Target, a DUF1902 domain-containing protein from Hyphomicrobiales: MIRHAVIRCAWDNDAGVWFVQETDIPGLMTEAPTLDALRRKLPIMIRDLDAFASGTEVELDLIAHAHERIRFEAA

Starting design, a 94-residue minibinder: MKIEEFKEILEKVKKLEKKAKKEAEKADEKDREKLNAIAIALASSKKGGKVILRKAESGKMPEKEREKMLEKFIKMLGEAYERLKKRYEKVLSQ

Predicted complex (target, then binder):
Amino acid sequence: MIRHAVIRCAWDNDAGVWFVQETDIPGLMTEAPTLDALRRKLPIMIRDLDAFASGTEVELDLIAHAHERIRFEAA
Amino acid sequence: MKIEEFKEILEKVKKLEKKAKKEAEKADEKDREKLNAIAIALASSKKGGKVILRKAESGKMPEKEREKMLEKFIKMLGEAYERLKKRYEKVLSQ
Repeated sequence: MIRHAVIRCAWDNDAGVWFVQETDIPGLMTEAPTLDALRRKLPIMIRDLDAFASGTEVELDLIAHAHERIRFEAA
Repeated sequence: MKIEEFKEILEKVKKLEKKAKKEAEKADEKDREKLNAIAIALASSKKGGKVILRKAESGKMPEKEREKMLEKFIKMLGEAYERLKKRYEKVLSQ
């Protein structure tokens, strides 16, 4: 059985981390300081949450976005 | 209030993390690995929850948006707690 799951991650400037903002994987709440750290953490956590039955192949789409507001001051 | 409900779930996650760590110290090697993995997952959920709590308490978010966010993450953190609690209890019952 092949499952497709989406994980939307957002950057939080105040905490300095990427966090899971939205996903269809139940109970997947976590954060990491880099996307690389988050990518390595997610499969381990999904396994530990018992999110999928044994023998399930899962395709993960990781979507990361960041919002930035920039102000330019006139001299 | 949604923020108090979220805080209560976060405290449950923190307490279970502490319990899993204590039980891992007592367990044989096989059960210790399982309990430590559960504790690490709980710590990860706790950290994710702290991000959401800080956002809710920041004052930077309209009240309606904050309550909607909290409602979503109450469900998600509660699910994390229940799944990890189920695994924790299974290890201790064996």

The binder lays helices 2 and 3 across a site centered on the target's loop from I25 to E31, which offers backbone groups and the hydrophobic side chain of M29. One flank holds target D12, D14, F19 and Q21. The other holds the target helix carrying M45, R47, D48 and L49, followed by D50. At the start, binder F73, M76 and L77 cover target M29, binder V51, I52 and K55 gather around target F19, and binder R83 and R87 reach the end of the target helix.

All structures and binding effects described here are computed, not measured. Each trial applies one or more swaps to the incumbent, the best design so far, and swaps always name binder residues.

Trial 1 assesses F6M+K72L; the binder is predicted to underperform the incumbent by a wide margin. In the incumbent, binder F6 on helix 1 only grazes target M29, while K72 on helix 3 hydrogen bonds to the backbone of target Q21. Leucine cannot make that bond, and replacing the phenylalanine may disturb the binder's own packing. The variant cannot be placed reliably on the target, so neither explanation can be checked. The starting design stays.

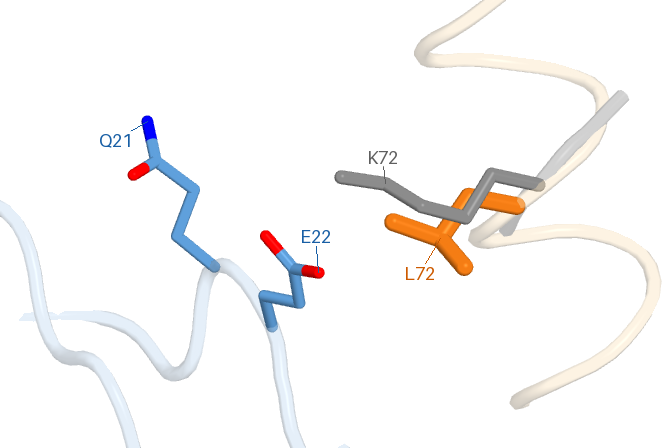
K72L overlaid on the earlier design's pose near target Q21 and E22, with the old side chain gray, the new one orange and target residues blue. These views use one predicted model apiece and draw its polar contacts as dashes; the discussion ignores those that don't recur across predictions.

Trial 2, R87K, is predicted to be favorable against this target. The arginine, late in binder helix 3, concentrates on target D48, resting against it, pairing with its charge and hydrogen bonding to its backbone. Lysine keeps the backbone bond but moves its packing and salt bridge to target D50. Elsewhere, binder S44 gains a backbone hydrogen bond to target T30. Since the charge is unchanged, the benefit plausibly comes from how the slimmer side chain fits between these acidic residues. R87K is carried forward.

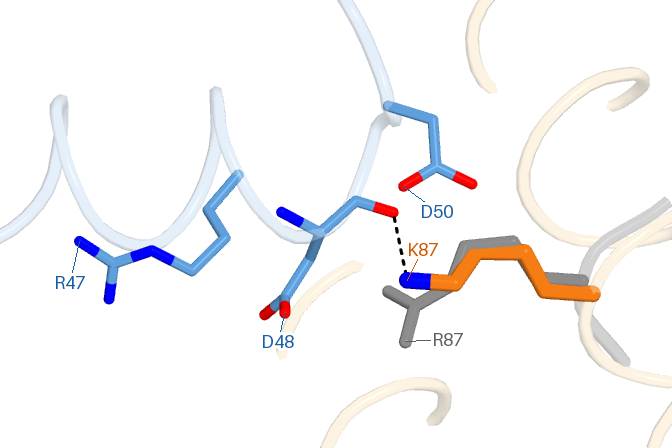
R87K with target R47, D48 and D50.

In trial 3, R54W+K55N leaves predicted affinity greatly diminished versus the incumbent. Both positions sit on binder helix 2, where K55 forms a salt bridge with target D12 and lies against target F19, and R54 just brushes target A15. Asparagine has neither the charge nor the reach of lysine, and tryptophan adds bulk at the rim. Losing the lysine's contacts is a reasonable suspect, but the swaps are not separated and no dependable complex emerges. Both are dropped.

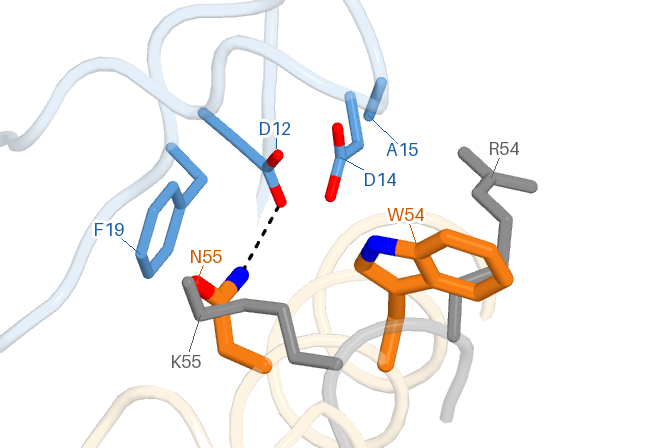
K55N and R54W with target D12, D14, A15 and F19.

Once G49Y+R83A is introduced in trial 4, the design becomes a weaker binder in the prediction. On helix 2, the tyrosine turns a marginal contact with target M29 into real packing and hydrogen bonds to the backbone of target G27, as binder E79 now does too. On helix 3, alanine still touches target L49 but gives up the arginine's contact with target P26 and its bonds to the backbone of target L49 and D50. Binder F6, V51 and M76 also lose some packing. These losses appear to outweigh whatever the tyrosine adds, and the incumbent stays.

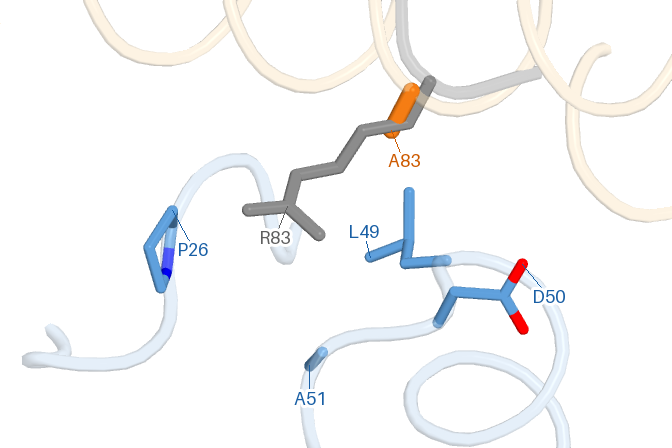
R83A with target P26, L49, D50 and A51.

The predicted outcome for K72Y+E79K in trial 5, compared with the incumbent, is a wash. Binder position 72 trades its bond to the backbone of target Q21 for contact with target E22 and a bond to the backbone of target T23. Binder position 79 lies against target P26 and G27 with either charge, suggesting that this contact relies on the side chain's carbon stem. Binder R83 meanwhile loses its hold on target P26 and the D50 backbone. Neither swap is kept.

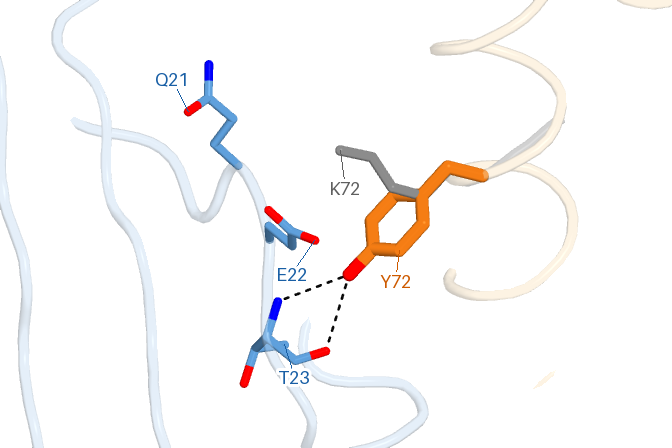
K72Y with target Q21, E22 and T23.

Trial 6 assesses M76D; the binder is expected to fall far short of the incumbent. Methionine extends from helix 3 to lie along target P26, G27 and L28, whereas aspartate hardly reaches G27. A new contact between binder K72 and target E22 does not compensate. This lone swap shows that position 76 matters: the short side chain probably leaves a gap while putting a negative charge near backbone carbonyls, to which it cannot donate hydrogen bonds. It is discarded.

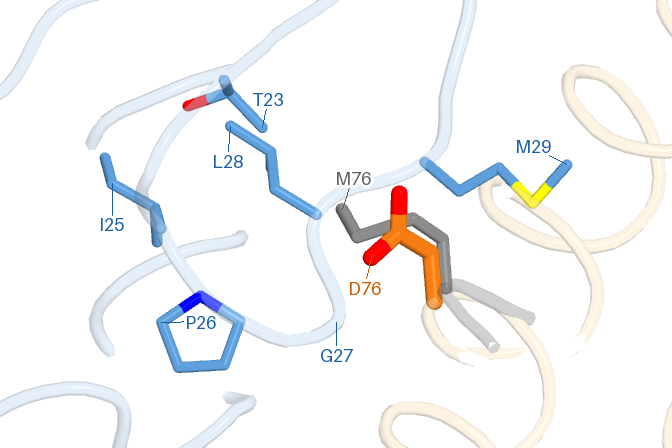
M76D with target T23, I25, P26, G27, L28 and M29.

Trial 7, A37S+R54N+K87R, is computed to be strongly unfavorable. Beforehand, binder A37 and R54 have only glancing contacts, with target D48 and A15 respectively, while binder K87 bonds to the backbone of target D48 and pairs with target D50. Restoring arginine undoes the gain of trial 2, which may account for part of the drop. The variant has no trustworthy placement, and the old contacts do not explain so large a loss. The incumbent is unchanged.

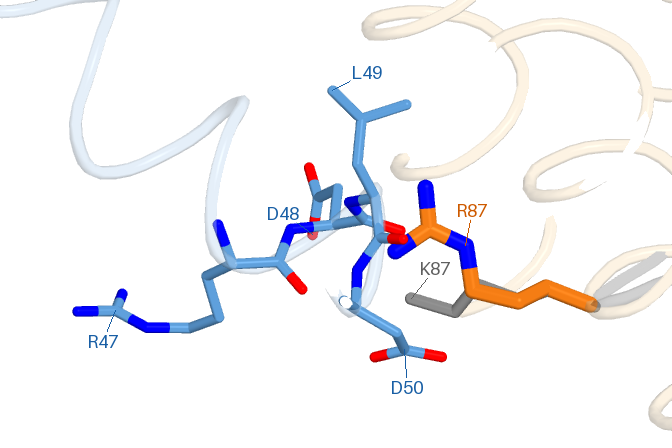
K87R overlaid on the earlier design's pose, with target R47, D48, L49 and D50.

In trial 8, A41K leaves modelled affinity sharply diminished. The alanine on binder helix 2 faces target M45 and D48 and only just meets them. A lysine might seem a natural partner for that aspartate, yet the prediction no longer settles on a bound arrangement. The likely reason is that a long, charged side chain does not fit where the binder and target helices approach each other. The swap is dropped.

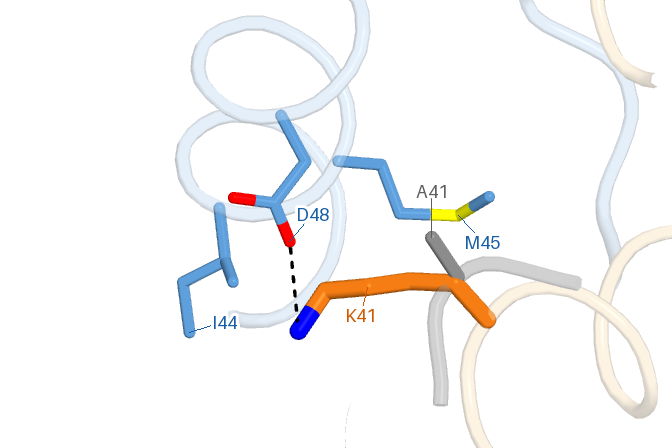
A41K with target I44, M45 and D48.

Once S45M+L84K is introduced in trial 9, the design is predicted to become a much weaker binder. Binder S45 sits lightly against target M29 and M45, and binder L84 makes a hydrophobic contact with target L49. Methionine may overfill the first space, while lysine brings a charge to a nonpolar contact. With no well-defined complex to inspect, either could be responsible, and neither is kept.

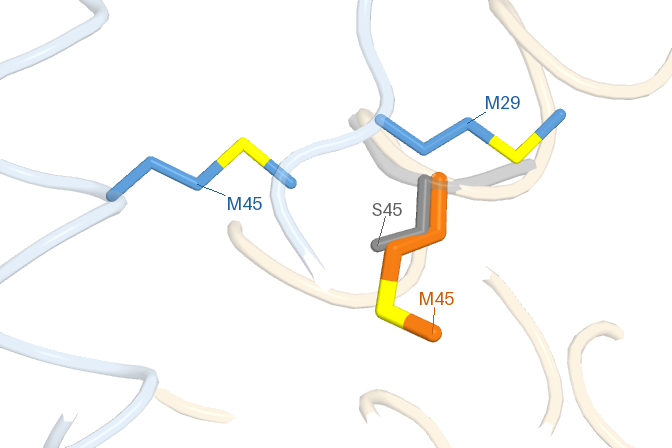
S45M overlaid on the earlier design's pose, with target M29 and M45.

The computed outcome for S45M+R83N in trial 10, relative to the incumbent, is a large loss. Asparagine is probably too short to reproduce the way binder R83 spans target P26 and L49 and bonds to the backbone of target L49 and D50. Again the binder's placement is uncertain. Methionine at binder position 45 is common to this loss and the previous one, which casts suspicion on it, but each time it accompanies the removal of an established contact. The incumbent stays.

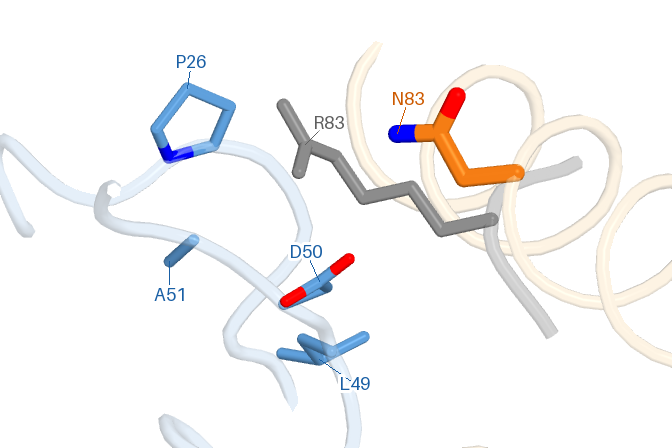
R83N with target P26, L49, D50 and A51.

Trial 11 assesses A41T+G48T+M76Q; the binder is predicted to outperform the incumbent. On helix 2, faint contacts become substantial ones. Binder T41 fits against target M45 and D48 and hydrogen bonds to the latter, while binder T48 rests on target M29 and T30 and bonds to the T30 backbone. On helix 3, Q76 exchanges the methionine's purely nonpolar contact for hydrogen bonds to the backbone of target I25, G27 and L28, along with packing against G27 and M29.

Glutamine has roughly the reach of methionine and, unlike the aspartate of trial 6, can both donate and accept hydrogen bonds, which should suit an exposed loop backbone. Binder L84 and K87 also gain contacts with target D48, while binder F6, S44 and V51 lose contacts with target M29, T30 and F19 respectively. No single swap can be credited, and all three are carried forward.

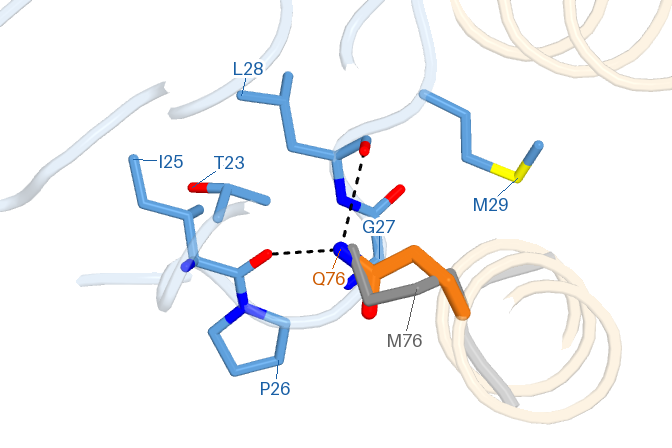
M76Q with target T23, I25, P26, G27, L28 and M29.

Trial 12, V51I+Q76E+E79R, is modelled as unfavorable. The larger binder I51 adds target A15 and F19 to the valine's contact with D12. However, binder E76 keeps only the backbone bond to target G27, losing those to I25 and L28, and binder R79 touches target P26 but no longer G27. Binder T48 shifts its packing from target T30 to F19, and binder R83 and K87 give up some polar contacts. Glutamate has glutamine's shape without its amide donor, so poorer pairing with the loop is a plausible cause, though not an isolated one. The set is dropped.

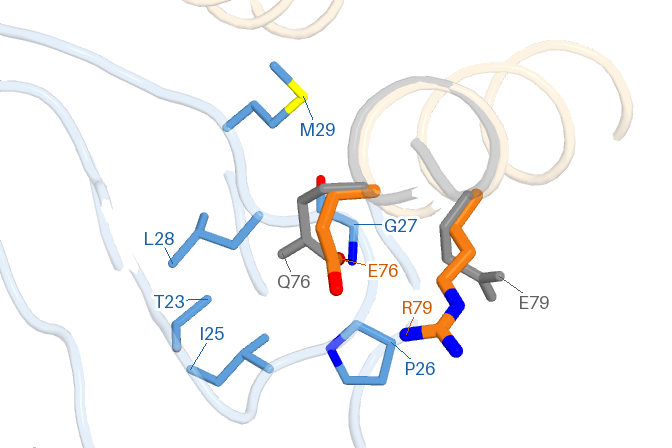
Q76E and E79R with target T23, I25, P26, G27, L28 and M29.

In trial 13, A37S+S45T improves predicted affinity over the incumbent. Where alanine merely skimmed target D48, the hydroxyl of binder S37 hydrogen bonds to target R47 and D48. Binder position 45, previously linked to target M29 through a backbone-to-backbone bond, now packs against it, presumably helped by threonine's extra methyl group. Binder K87 loses its salt bridge to target D48. A37S was also present in trial 7, so its companions or the different background probably explain that loss. Both swaps are carried forward.

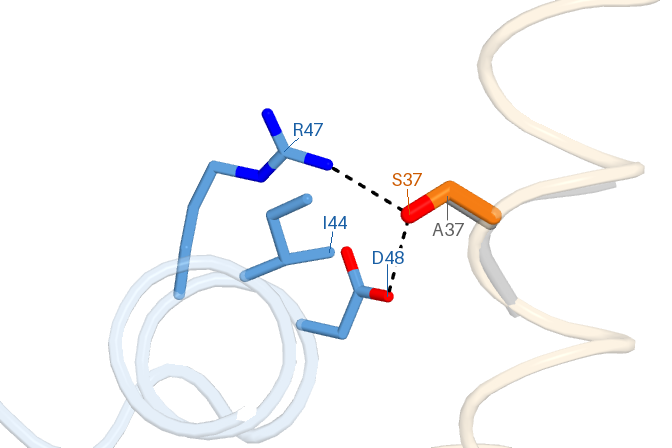
A37S with target I44, R47 and D48.

Once S37F+T48K+Q76H is introduced in trial 14, the design is expected to bind far more weakly. Each swap replaces a hydrogen-bonding binder residue: S37 engages target R47 and D48, T48 the backbone of target T30 and E31, and Q76 the backbone of target I25, G27 and L28. Phenylalanine has no hydroxyl, lysine is much longer than threonine, and histidine holds its polar atoms in a rigid ring. Lost bonds and crowding are both plausible, but no reliable complex is available to distinguish them. None is kept.

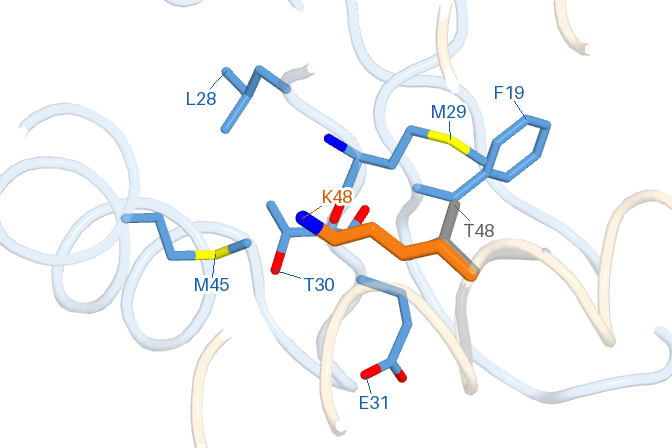
T48K overlaid on the earlier design's pose, with target F19, L28, M29, T30, E31 and M45.

The predicted outcome for S44A+K55R+E63K in trial 15, set against the incumbent, is a wash. Binder A44 loses the serine's hydrogen bond to target K41, but stays against target M45 and adds T30. Binder R55 preserves the salt bridge with target D12 and the contact with F19, as might be expected of another long cation. Binder position 63 has no consistent target contact either way. Binder V51 regains target F19, while binder K60 loses its pairing with target D14. The incumbent stays.

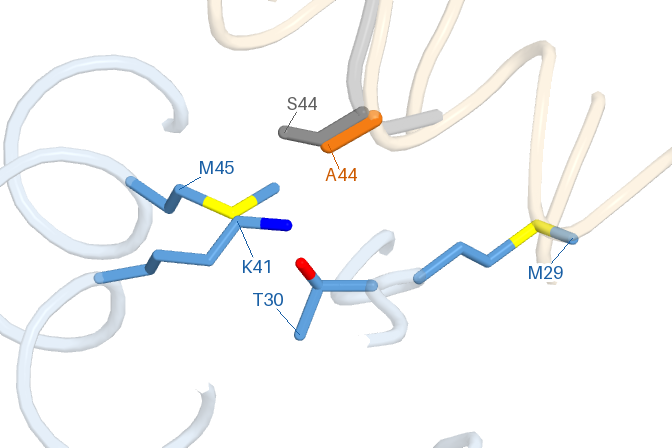
S44A with target M29, T30, K41 and M45.

Trial 16 assesses S44A+T48A+K87R; the binder is predicted to perform like the incumbent. Both alanines lose hydrogen bonds but keep their packing, binder A44 against target M45 and A48 against target M29 and T30. Binder R87 pairs with target D48 instead of D50 and comes close to the like charge of target R47. Binder K47 gains a salt bridge with target E31, which may offset the losses, including some packing by binder T45 and V51. The hydroxyls at 44 and 48 and the lysine at 87 thus seem dispensable in this combination. The swaps are not adopted.

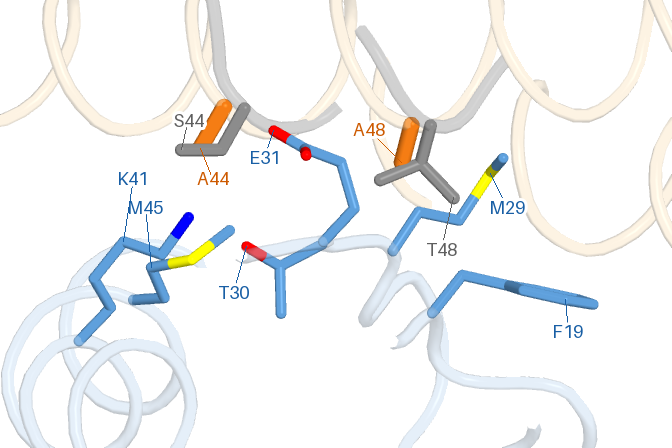
T48A and S44A with target F19, M29, T30, E31, K41 and M45.

The best design overall comes from trial 13, carries A37S+A41T+S45T+G48T+M76Q+R87K, and is predicted to bind far better than the start: MKIEEFKEILEKVKKLEKKAKKEAEKADEKDREKLNSIAITLASTKKTGKVILRKAESGKMPEKEREKMLEKFIKQLGEAYERLKKKYEKVLSQ

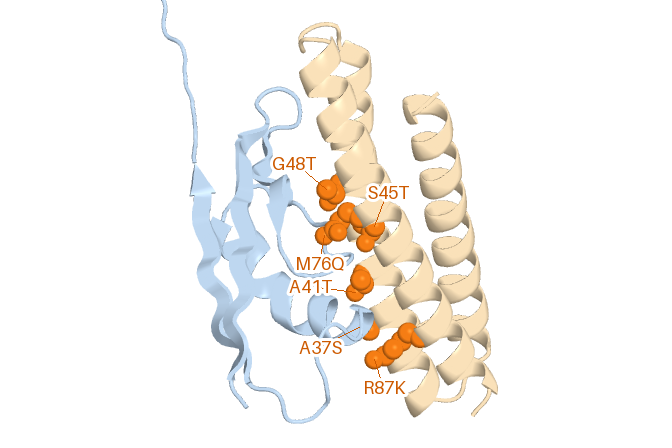
The whole final complex, with the target pale blue, the binder pale orange and the side chains that differ from the start as orange spheres.

The predictions favor a binder that meets the target's central loop with hydrogen bonds to its backbone and hydrophobic cover for M29. Binder position 76 is central, and the best design uses glutamine, a neutral side chain with enough reach and a donor group, surrounded by F73, L77 and A80. Aspartate there is strongly disfavored, and glutamate and histidine appear only in losing combinations. Along binder helix 2, the predictions favor small side chains that fit closely: serine at 37 and threonine at 41, 45 and 48, with alanine tolerated at 44 and 48. Every variant with a long or bulky residue at 37, 41, 45 or 48 fares much worse, although only A41K is tested alone.

On the flanks, the predictions favor long, positive binder side chains: lysine or arginine at 55 for target D12 and F19, arginine at 83 for the backbone of target L49 and D50, and lysine at 87 for target D50, a preference that appears to depend on context. Shortening 55 or 83, or putting a charge in place of binder L84, accompanies predicted losses and is best avoided, though each is seen only alongside another swap.